Nanobody variants against an ABM domain protein

The target is an ABM domain-containing protein. Its site combines strands and helices with neighboring loops, and it offers aromatic and aliphatic side chains alongside histidines and many charged residues.

Target sequence: MLIQTRSMVIEKGHSDKVLERFNGPTPVVDMPGLIDFSVMVNKKSKEHEEVMVLIRWESEEAWKNWEKSDAHIQGHRNKRGQEKPAYLISTTVNMYEVQTVKTGTGTVQQ

Starting nanobody (VHH): QVQLVESGGGMVQPGGSLRLSCAASGFTDDGYDDAWVRRAPGKGPEWVSVIIGGSGATYYADSVKGRFTISRDNAKNTLYLQMNSLKPEDTALYYCARELNSPFSGLYYQETYWGQGTQVTVSS

This is the structural model for those sequences.
């Protein structure tokens, strides 16, 4: 299992603009081997907000199939005139090879 | 500090060959998509070729397919473009570009790093 993260540090009061960009069509979620795609927000800091995107893949092979996909290559072809939003302070991307998964076993009795 | 530096441009006659290089330094990840983009006089940027992240898959614009070959030496952190059978319409300033390979392409802004370019001139 492979997990990818993108952490975006956003000027205070602007994270809703970032979240809205992720409500549209998302071609990667149609790929075989994508488990889920989560968009998360943290507004605890008084100075900044954080939007985190977390993607879970069944395997590295599933991720490499996305790399080769027409949707990904089309992204490179269409990348003209895209400017950094003024409210986007920084971006950090990471990839993690999952070593251990523990599944919740709690049940509701009824 | 990240940096991309192109070299290998020059003047060549039609039918000739050139090999462009792009040296990358200061980058800490290994999941980059690397591309060549060219800008002809009086025209906007034209995508030429890309080599994808860890897979190493390559793609070309129709105008250069069969004549140009993109490659990458990860040990030297260097991107190459072998250009054969050059035509006058290939005359342009050639840039290398580097972008983190991401499932977010087309969904949100992605940082792209650019070199300063190397000039290729094809004329008789």
């Amino acid at each position: 299992m492979l997990i990818q993260t993108r952490s975006m540090v956003i000027e205070k009061g602007h994270s809703d603009k970032v979240l809205e960009r992720f409500n549209g069509p998302t071609p990667v979620v149609d790929m075989p081997g994508l488990i889920d795609f989560s968009v998360m927000v943290n507004k605890k800091s008084k100075e900044h907000e954080e939007v985190m995107v977390l993607i879970r893949w069944e395997s590295e092979e599933a991720w490499k199939n996305w790399e080769k996909s027409d949707a990904h290559i089309q992204g490179h072809r269409n990348k003209r005139g895209q400017e950094k939003p003024a409210y986007l302070i920084s971006t950090t991307v990471n990839m993690y090879e999952v070593q251990t998964v523990k599944t919740g076993t709690g049940t509701v009795q009824q | 500090q990240v940096q991309l530096v192109e070299s290998g441009g020059g003047m060549v006659q039609p039918g000739g060959s050139l090999r462009l290089s792009c040296a990358a330094s200061g980058f800490t990840d290994d999941g980059y998509d690397d591309a060549w983009v060219r800008r002809a006089p009086g025209k906007g940027p034209e995508w030429v070729s890309v080599i994808i992240g860890g897979s190493g898959a390559t793609y070309y614009a129709d105008s250069v397919k069969g004549r140009f070959t993109i490659s990458r030496d990860n040990a030297k952190n260097t991107l190459y473009l072998q250009m054969n059978s050059l035509k006058p319409e290939d005359t342009a300033l050639y840039y290398c570009a580097r972008e983190l390979n991401s499932p977010f392409s087309g969904l949100y802004y992605q940082e792209t790093y650019w070199g300063q370019g190397t000039q290729v001139t094809v004329s008789s």

Numbering runs sequentially along each chain and follows no antibody scheme. The binder initially meets the target mainly through CDR3, with further contacts from CDR1, CDR2 and the framework. Each round edits the working design, the best variant so far. All structures and outcomes here are computed predictions, and none has been checked by experiment.

Round 1. Q110E changes a CDR3 glutamine that hydrogen-bonds to target R6 and rests against K79. The variant ranks about level, and the working design stays. E110 forms a salt bridge with target K79 but gives up the R6 bond, plausibly an even trade.

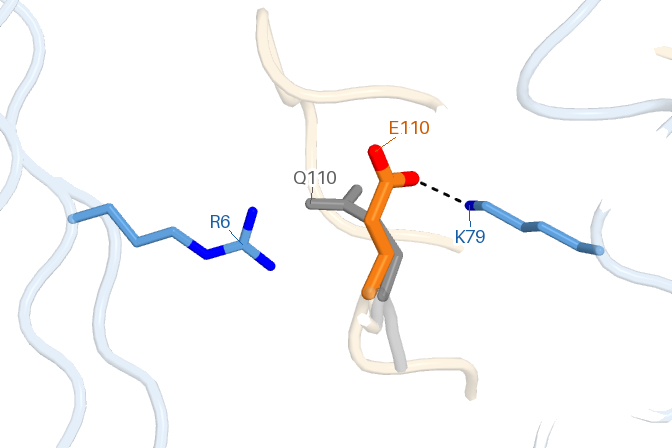
Q110E with target R6 and K79, showing the old side chain in gray, the new one in orange and target residues in blue. Each close-up shows one of several predicted models, with close polar atoms joined by dashes; the description keeps to bonds found in a majority of the models.

Round 2. I52V+F104R alters a CDR2 isoleucine touching target E67 and I73, and a CDR3 phenylalanine seated among target R6, F22, F37, V53 and I55. The pair ranks lower and is dropped. No reliable pose emerges. Placing a charge in a largely hydrophobic pocket is a likely cost, though the edits are not separated.

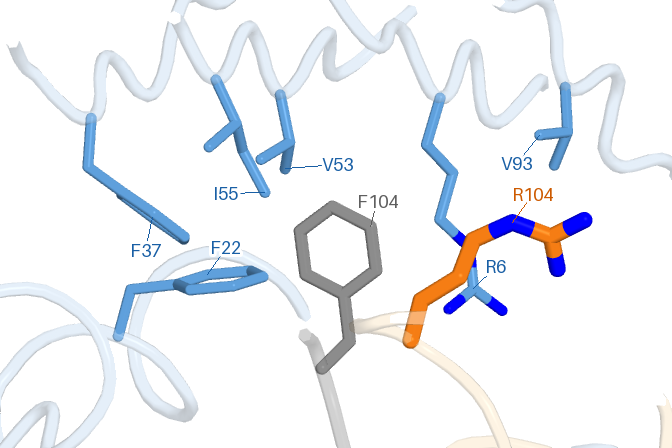
F104R with target R6, F22, F37, V53, I55 and V93.

Round 3. A57E replaces a CDR2 alanine that only grazes target K68. The ranking hardly moves, so alanine stays. E57 lies against that lysine without a salt bridge, while binder Y59 and Q110 lose hydrogen bonds, perhaps offsetting the added contact.

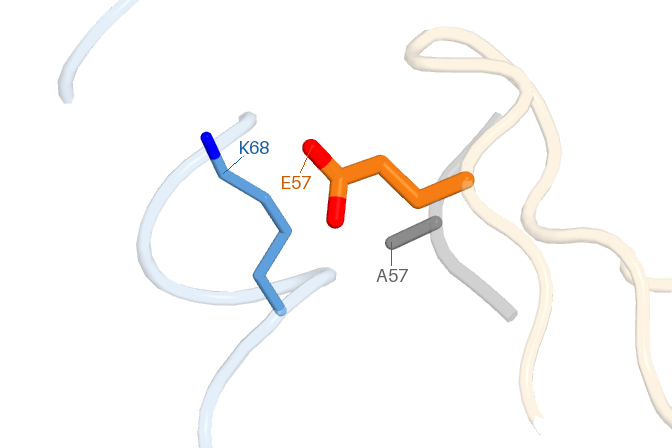
A57E beside target K68.

Round 4. Y109P+Q110S changes adjacent CDR3 residues. Y109 bonds through its backbone to target R6 and lies along Q82 to P85 and L88, while Q110 touches target R6 and K79. The result is comparable by the score and is not kept. P109 meets target V18, R21, P85, Y87 and L88, and S110 bonds to the backbone of target Q82. These contacts may compensate for the lost R6 bonds.

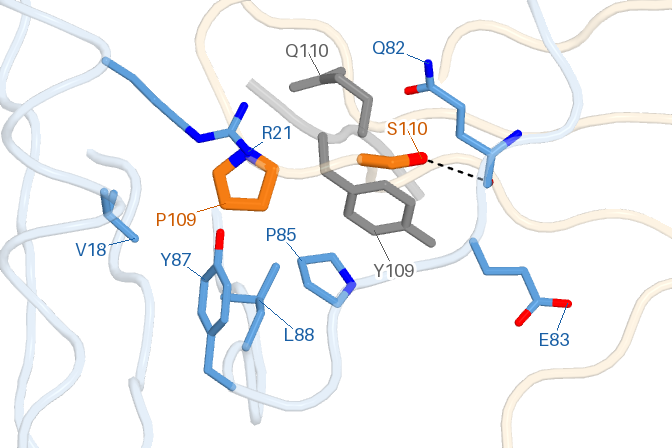
Y109P+Q110S with target V18, R21, Q82, E83, P85, Y87 and L88.

Round 5. N101Y+L107F puts rings at two CDR3 positions. N101 touches target W63 and hydrogen-bonds to E67, and L107 touches target T26. This variant is inferior by the score and is set aside. Its pose is too uncertain to explain the result or implicate either edit.

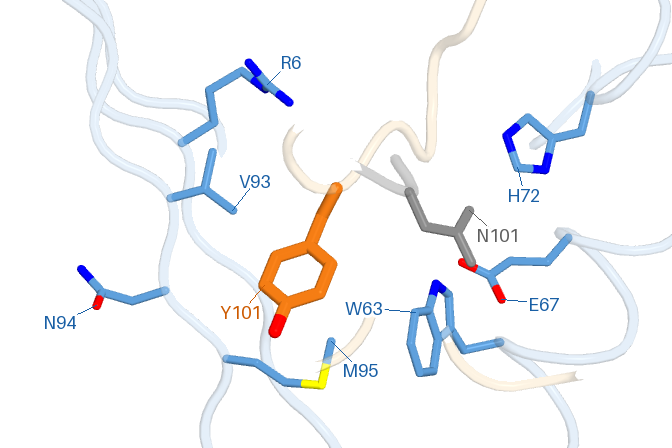
N101Y with target residues including W63, E67, H72 and V93.

Round 6. A57S+S102Y edits two lightly engaged residues: A57, near target K68, and CDR3's S102, near target W63, W66 and H72. The rank is essentially unchanged, and neither edit is kept. S57 finds no lasting partner, while Y102 reaches target V93. Binder N101 and P103 both lose target W63, possibly canceling that gain.

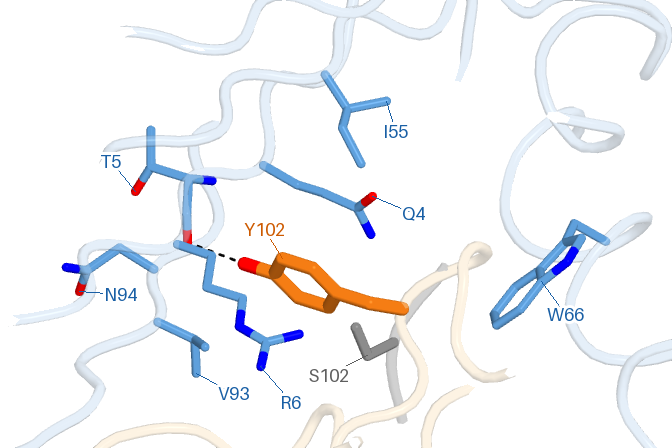
S102Y with target residues including R6, W66 and V93.

Round 7. D33H+G53N replaces a CDR1 aspartate that hydrogen-bonds to target H72 and H76, and a CDR2 glycine that skims target E67. The combination ranks worse and is discarded. Crowding by the larger side chains is conceivable, but there is no dependable pose to show it.

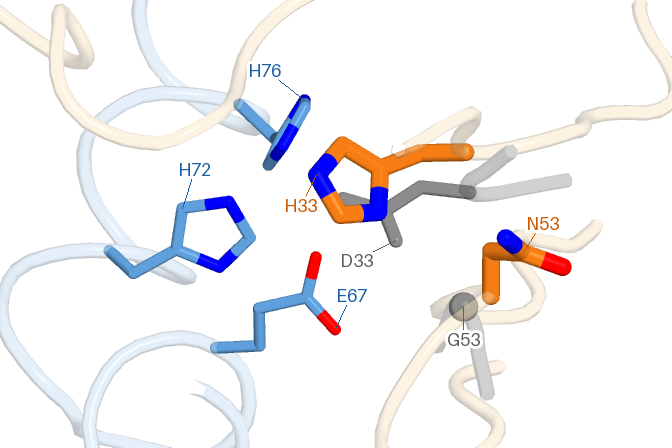
D33H+G53N with target E67, H72 and H76.

Round 8. S105R lengthens a CDR3 residue that makes only glancing contact with target H72, G75 and K79. It roughly ties with the working design, which stands. R105 touches target G75 and hydrogen-bonds to H76, but its charge sits near that of K79, so repulsion may offset the new bond.

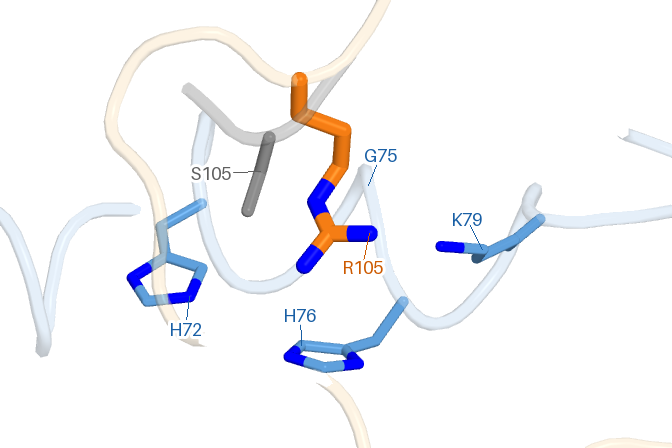
S105R with target H72, G75, H76 and K79.

Round 9. I52F+S102D changes the isoleucine against target E67 and I73, and the serine loosely near target W63, W66 and H72. The pair ranks higher and becomes the working design. F52 keeps the isoleucine's partners and adds target H72 and H76, while D102 forms a salt bridge with target R6. Broader coverage of the helix and charge pairing could both help, and their shares cannot be separated.

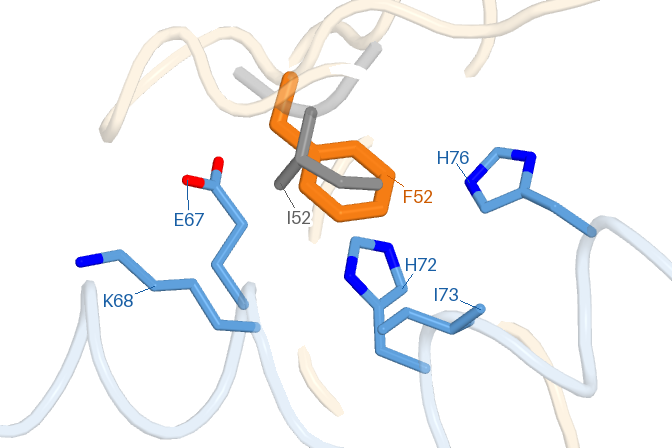
I52F with target E67, K68, H72, I73 and H76.

Round 10. G54L adds a side chain to a CDR2 glycine whose backbone hydrogen-bonds to target E67. The edit ranks lower, so glycine remains. L54 merely brushes target W63, the E67 bond disappears, and binder D33 loses its bond to target H72. Glycine probably permits a loop shape that leucine disturbs.

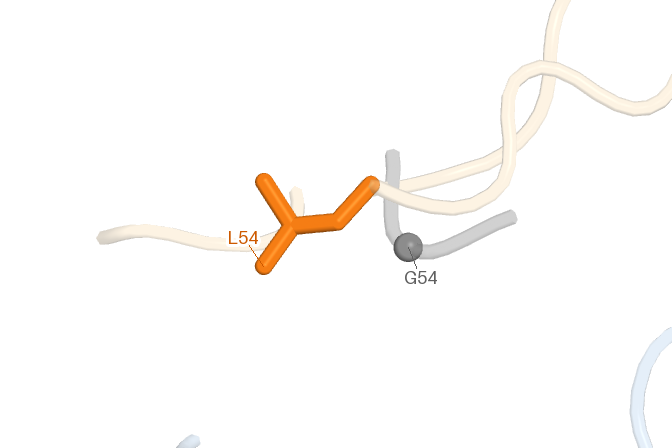
G54L, with the old binder superimposed on the new pose and no target residue near enough to draw.

Round 11. D33I+N101F replaces two polar residues. D33 bonds to target H72 and H76 but sits near the similarly charged E67, and N101 now bonds to target Q4 and E67 and touches W66. The variant is far superior by the score, and both edits carry forward. I33 rests on target H76, and F101 lies against target Q4, V93 and M95. Relief of charge repulsion or new hydrophobic packing could be responsible, but this round alone cannot distinguish them.

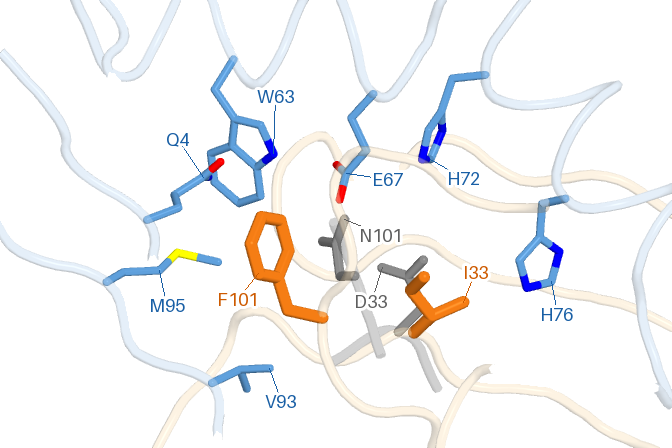
D33I+N101F with target Q4, W63, E67, H72, H76, V93 and M95.

Round 12. E111Y changes a CDR3 glutamate in marginal contact with target K84. It ranks far worse and is dropped. Y111 bonds to target H76 and touches K79, but the pose shifts, and binder V50 and Y59 lose contacts with that histidine. The tyrosine seems to gain its partners at the expense of the wider interface.

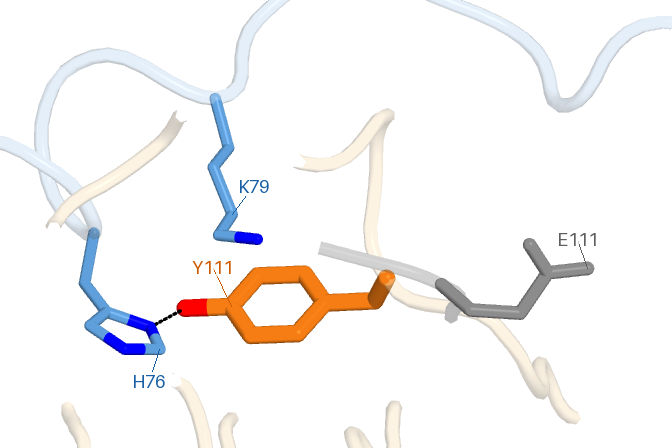
E111Y with target H76 and K79, the old binder superimposed on the new pose.

Round 13. G106Y+Y109W enlarges two CDR3 residues. G106 grazes target G75, K79 and Q82, while Y109 bonds to target R6 and follows the loop from Q82 to L88. The ranking is much the same, leaving the working design in place. Y106 reaches target F22 and T26. W109 adds target M8 and R21 but loses Q82, E83 and the R6 bond, suggesting an exchange with little net benefit.

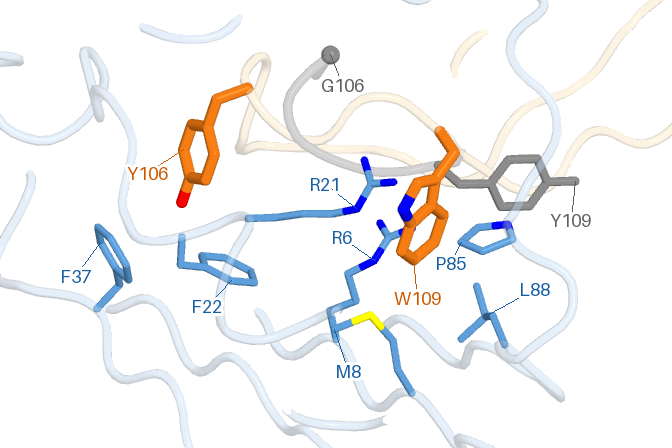
G106Y+Y109W with target residues including M8, R21, F22, P85 and L88.

Round 14. F101N restores asparagine in place of the ring lying against target Q4, V93 and M95. It ranks better and is adopted. N101 touches target W63 and hydrogen-bonds to E67, H72 and H76, while binder D29 engages target T92 and V93. A small amide apparently suits these polar partners. Only D33I now separates this design from that of round 9, so the gain in round 11 points to the isoleucine.

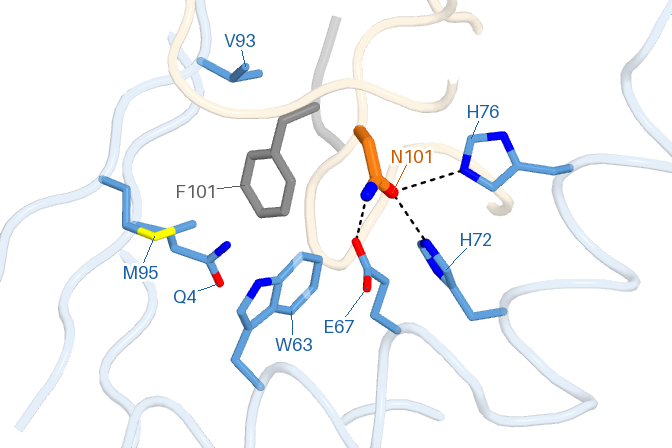
F101N with target Q4, W63, E67, H72, H76, V93 and M95.

Round 15. S55R+L107D introduces two charges. CDR2's S55 bonds to target E67 and touches K64 and K68, while L107 now lies against target R21 and F22. The pair ranks far lower and is not kept. R55 loses the E67 bonds and sits near the positive target K64, and D107 retains only a backbone bond to target R21. Binder D29 and D30 also lose bonds to target V93. Repulsion and lost hydrophobic contact may both contribute.

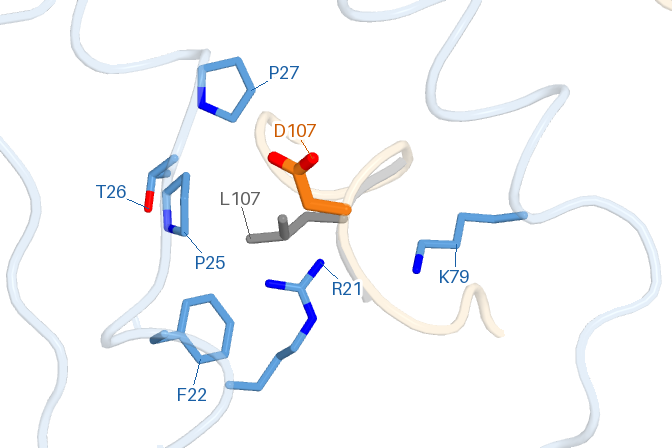
L107D with target residues including R21, F22 and T26.

Round 16. Y59A removes a CDR2 ring that rests against target R77. By the score this is far inferior, so tyrosine stays. A59 scarcely reaches target I73, and binder D29 and D30 again lose their bonds to target V93. The ring's contact with arginine may help steady the whole binder.

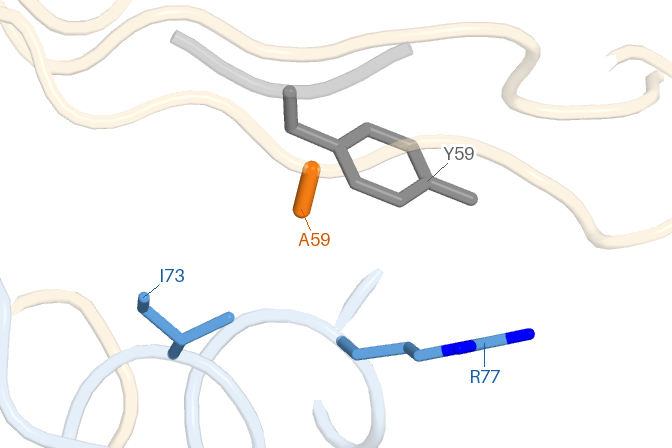
Y59A with target I73 and R77.

The best design overall is that of round 14, which carries D33I+I52F+S102D. It ranks far higher than the start, and its interface is predicted with confidence.

Final sequence: QVQLVESGGGMVQPGGSLRLSCAASGFTDDGYIDAWVRRAPGKGPEWVSVIFGGSGATYYADSVKGRFTISRDNAKNTLYLQMNSLKPEDTALYYCARELNDPFSGLYYQETYWGQGTQVTVSS

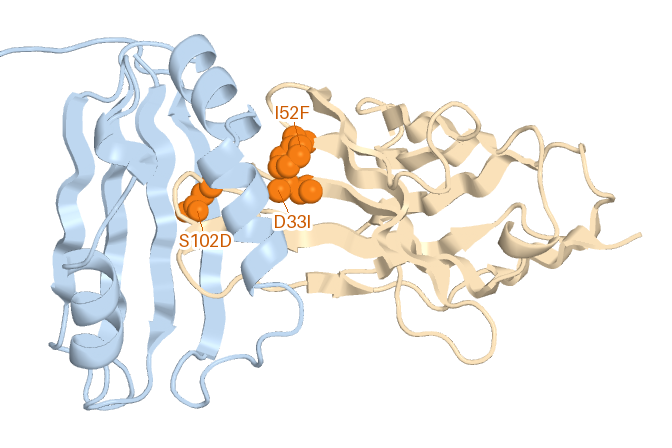
The final complex, with the target in pale blue, the binder in pale orange and side chains that differ from the start as orange spheres.

The predictions favor a binder that covers the target's helical surface from E67 to R77 with nonpolar side chains and compact hydrogen-bonding groups. On the binder, that means aliphatic I33, aromatic Y59, a small amide at 101 and glycine at 54, each supported by a comparison differing only there. Aromatic F52 and acidic D102, which pairs with target R6, are favored together.

In the final model, binder F104 fills the hydrophobic pocket around target F22, F37, V53 and I55, flanked by binder P103, L107 and Y108. Binder S55 bonds to target E67, binder E111 pairs with target K84, and binder D29 and D30 hold the target strand from T92 to M95. The substitutions tried at binder positions 57, 105, 106, 109 and 110 make little difference.

The predictions argue against leucine at binder position 54, tyrosine at 111 and removal of the ring at 59. More tentatively, because those edits come in pairs, they disfavor charge at 104 or 107 and a positive side chain at 55, beside the target's lysines.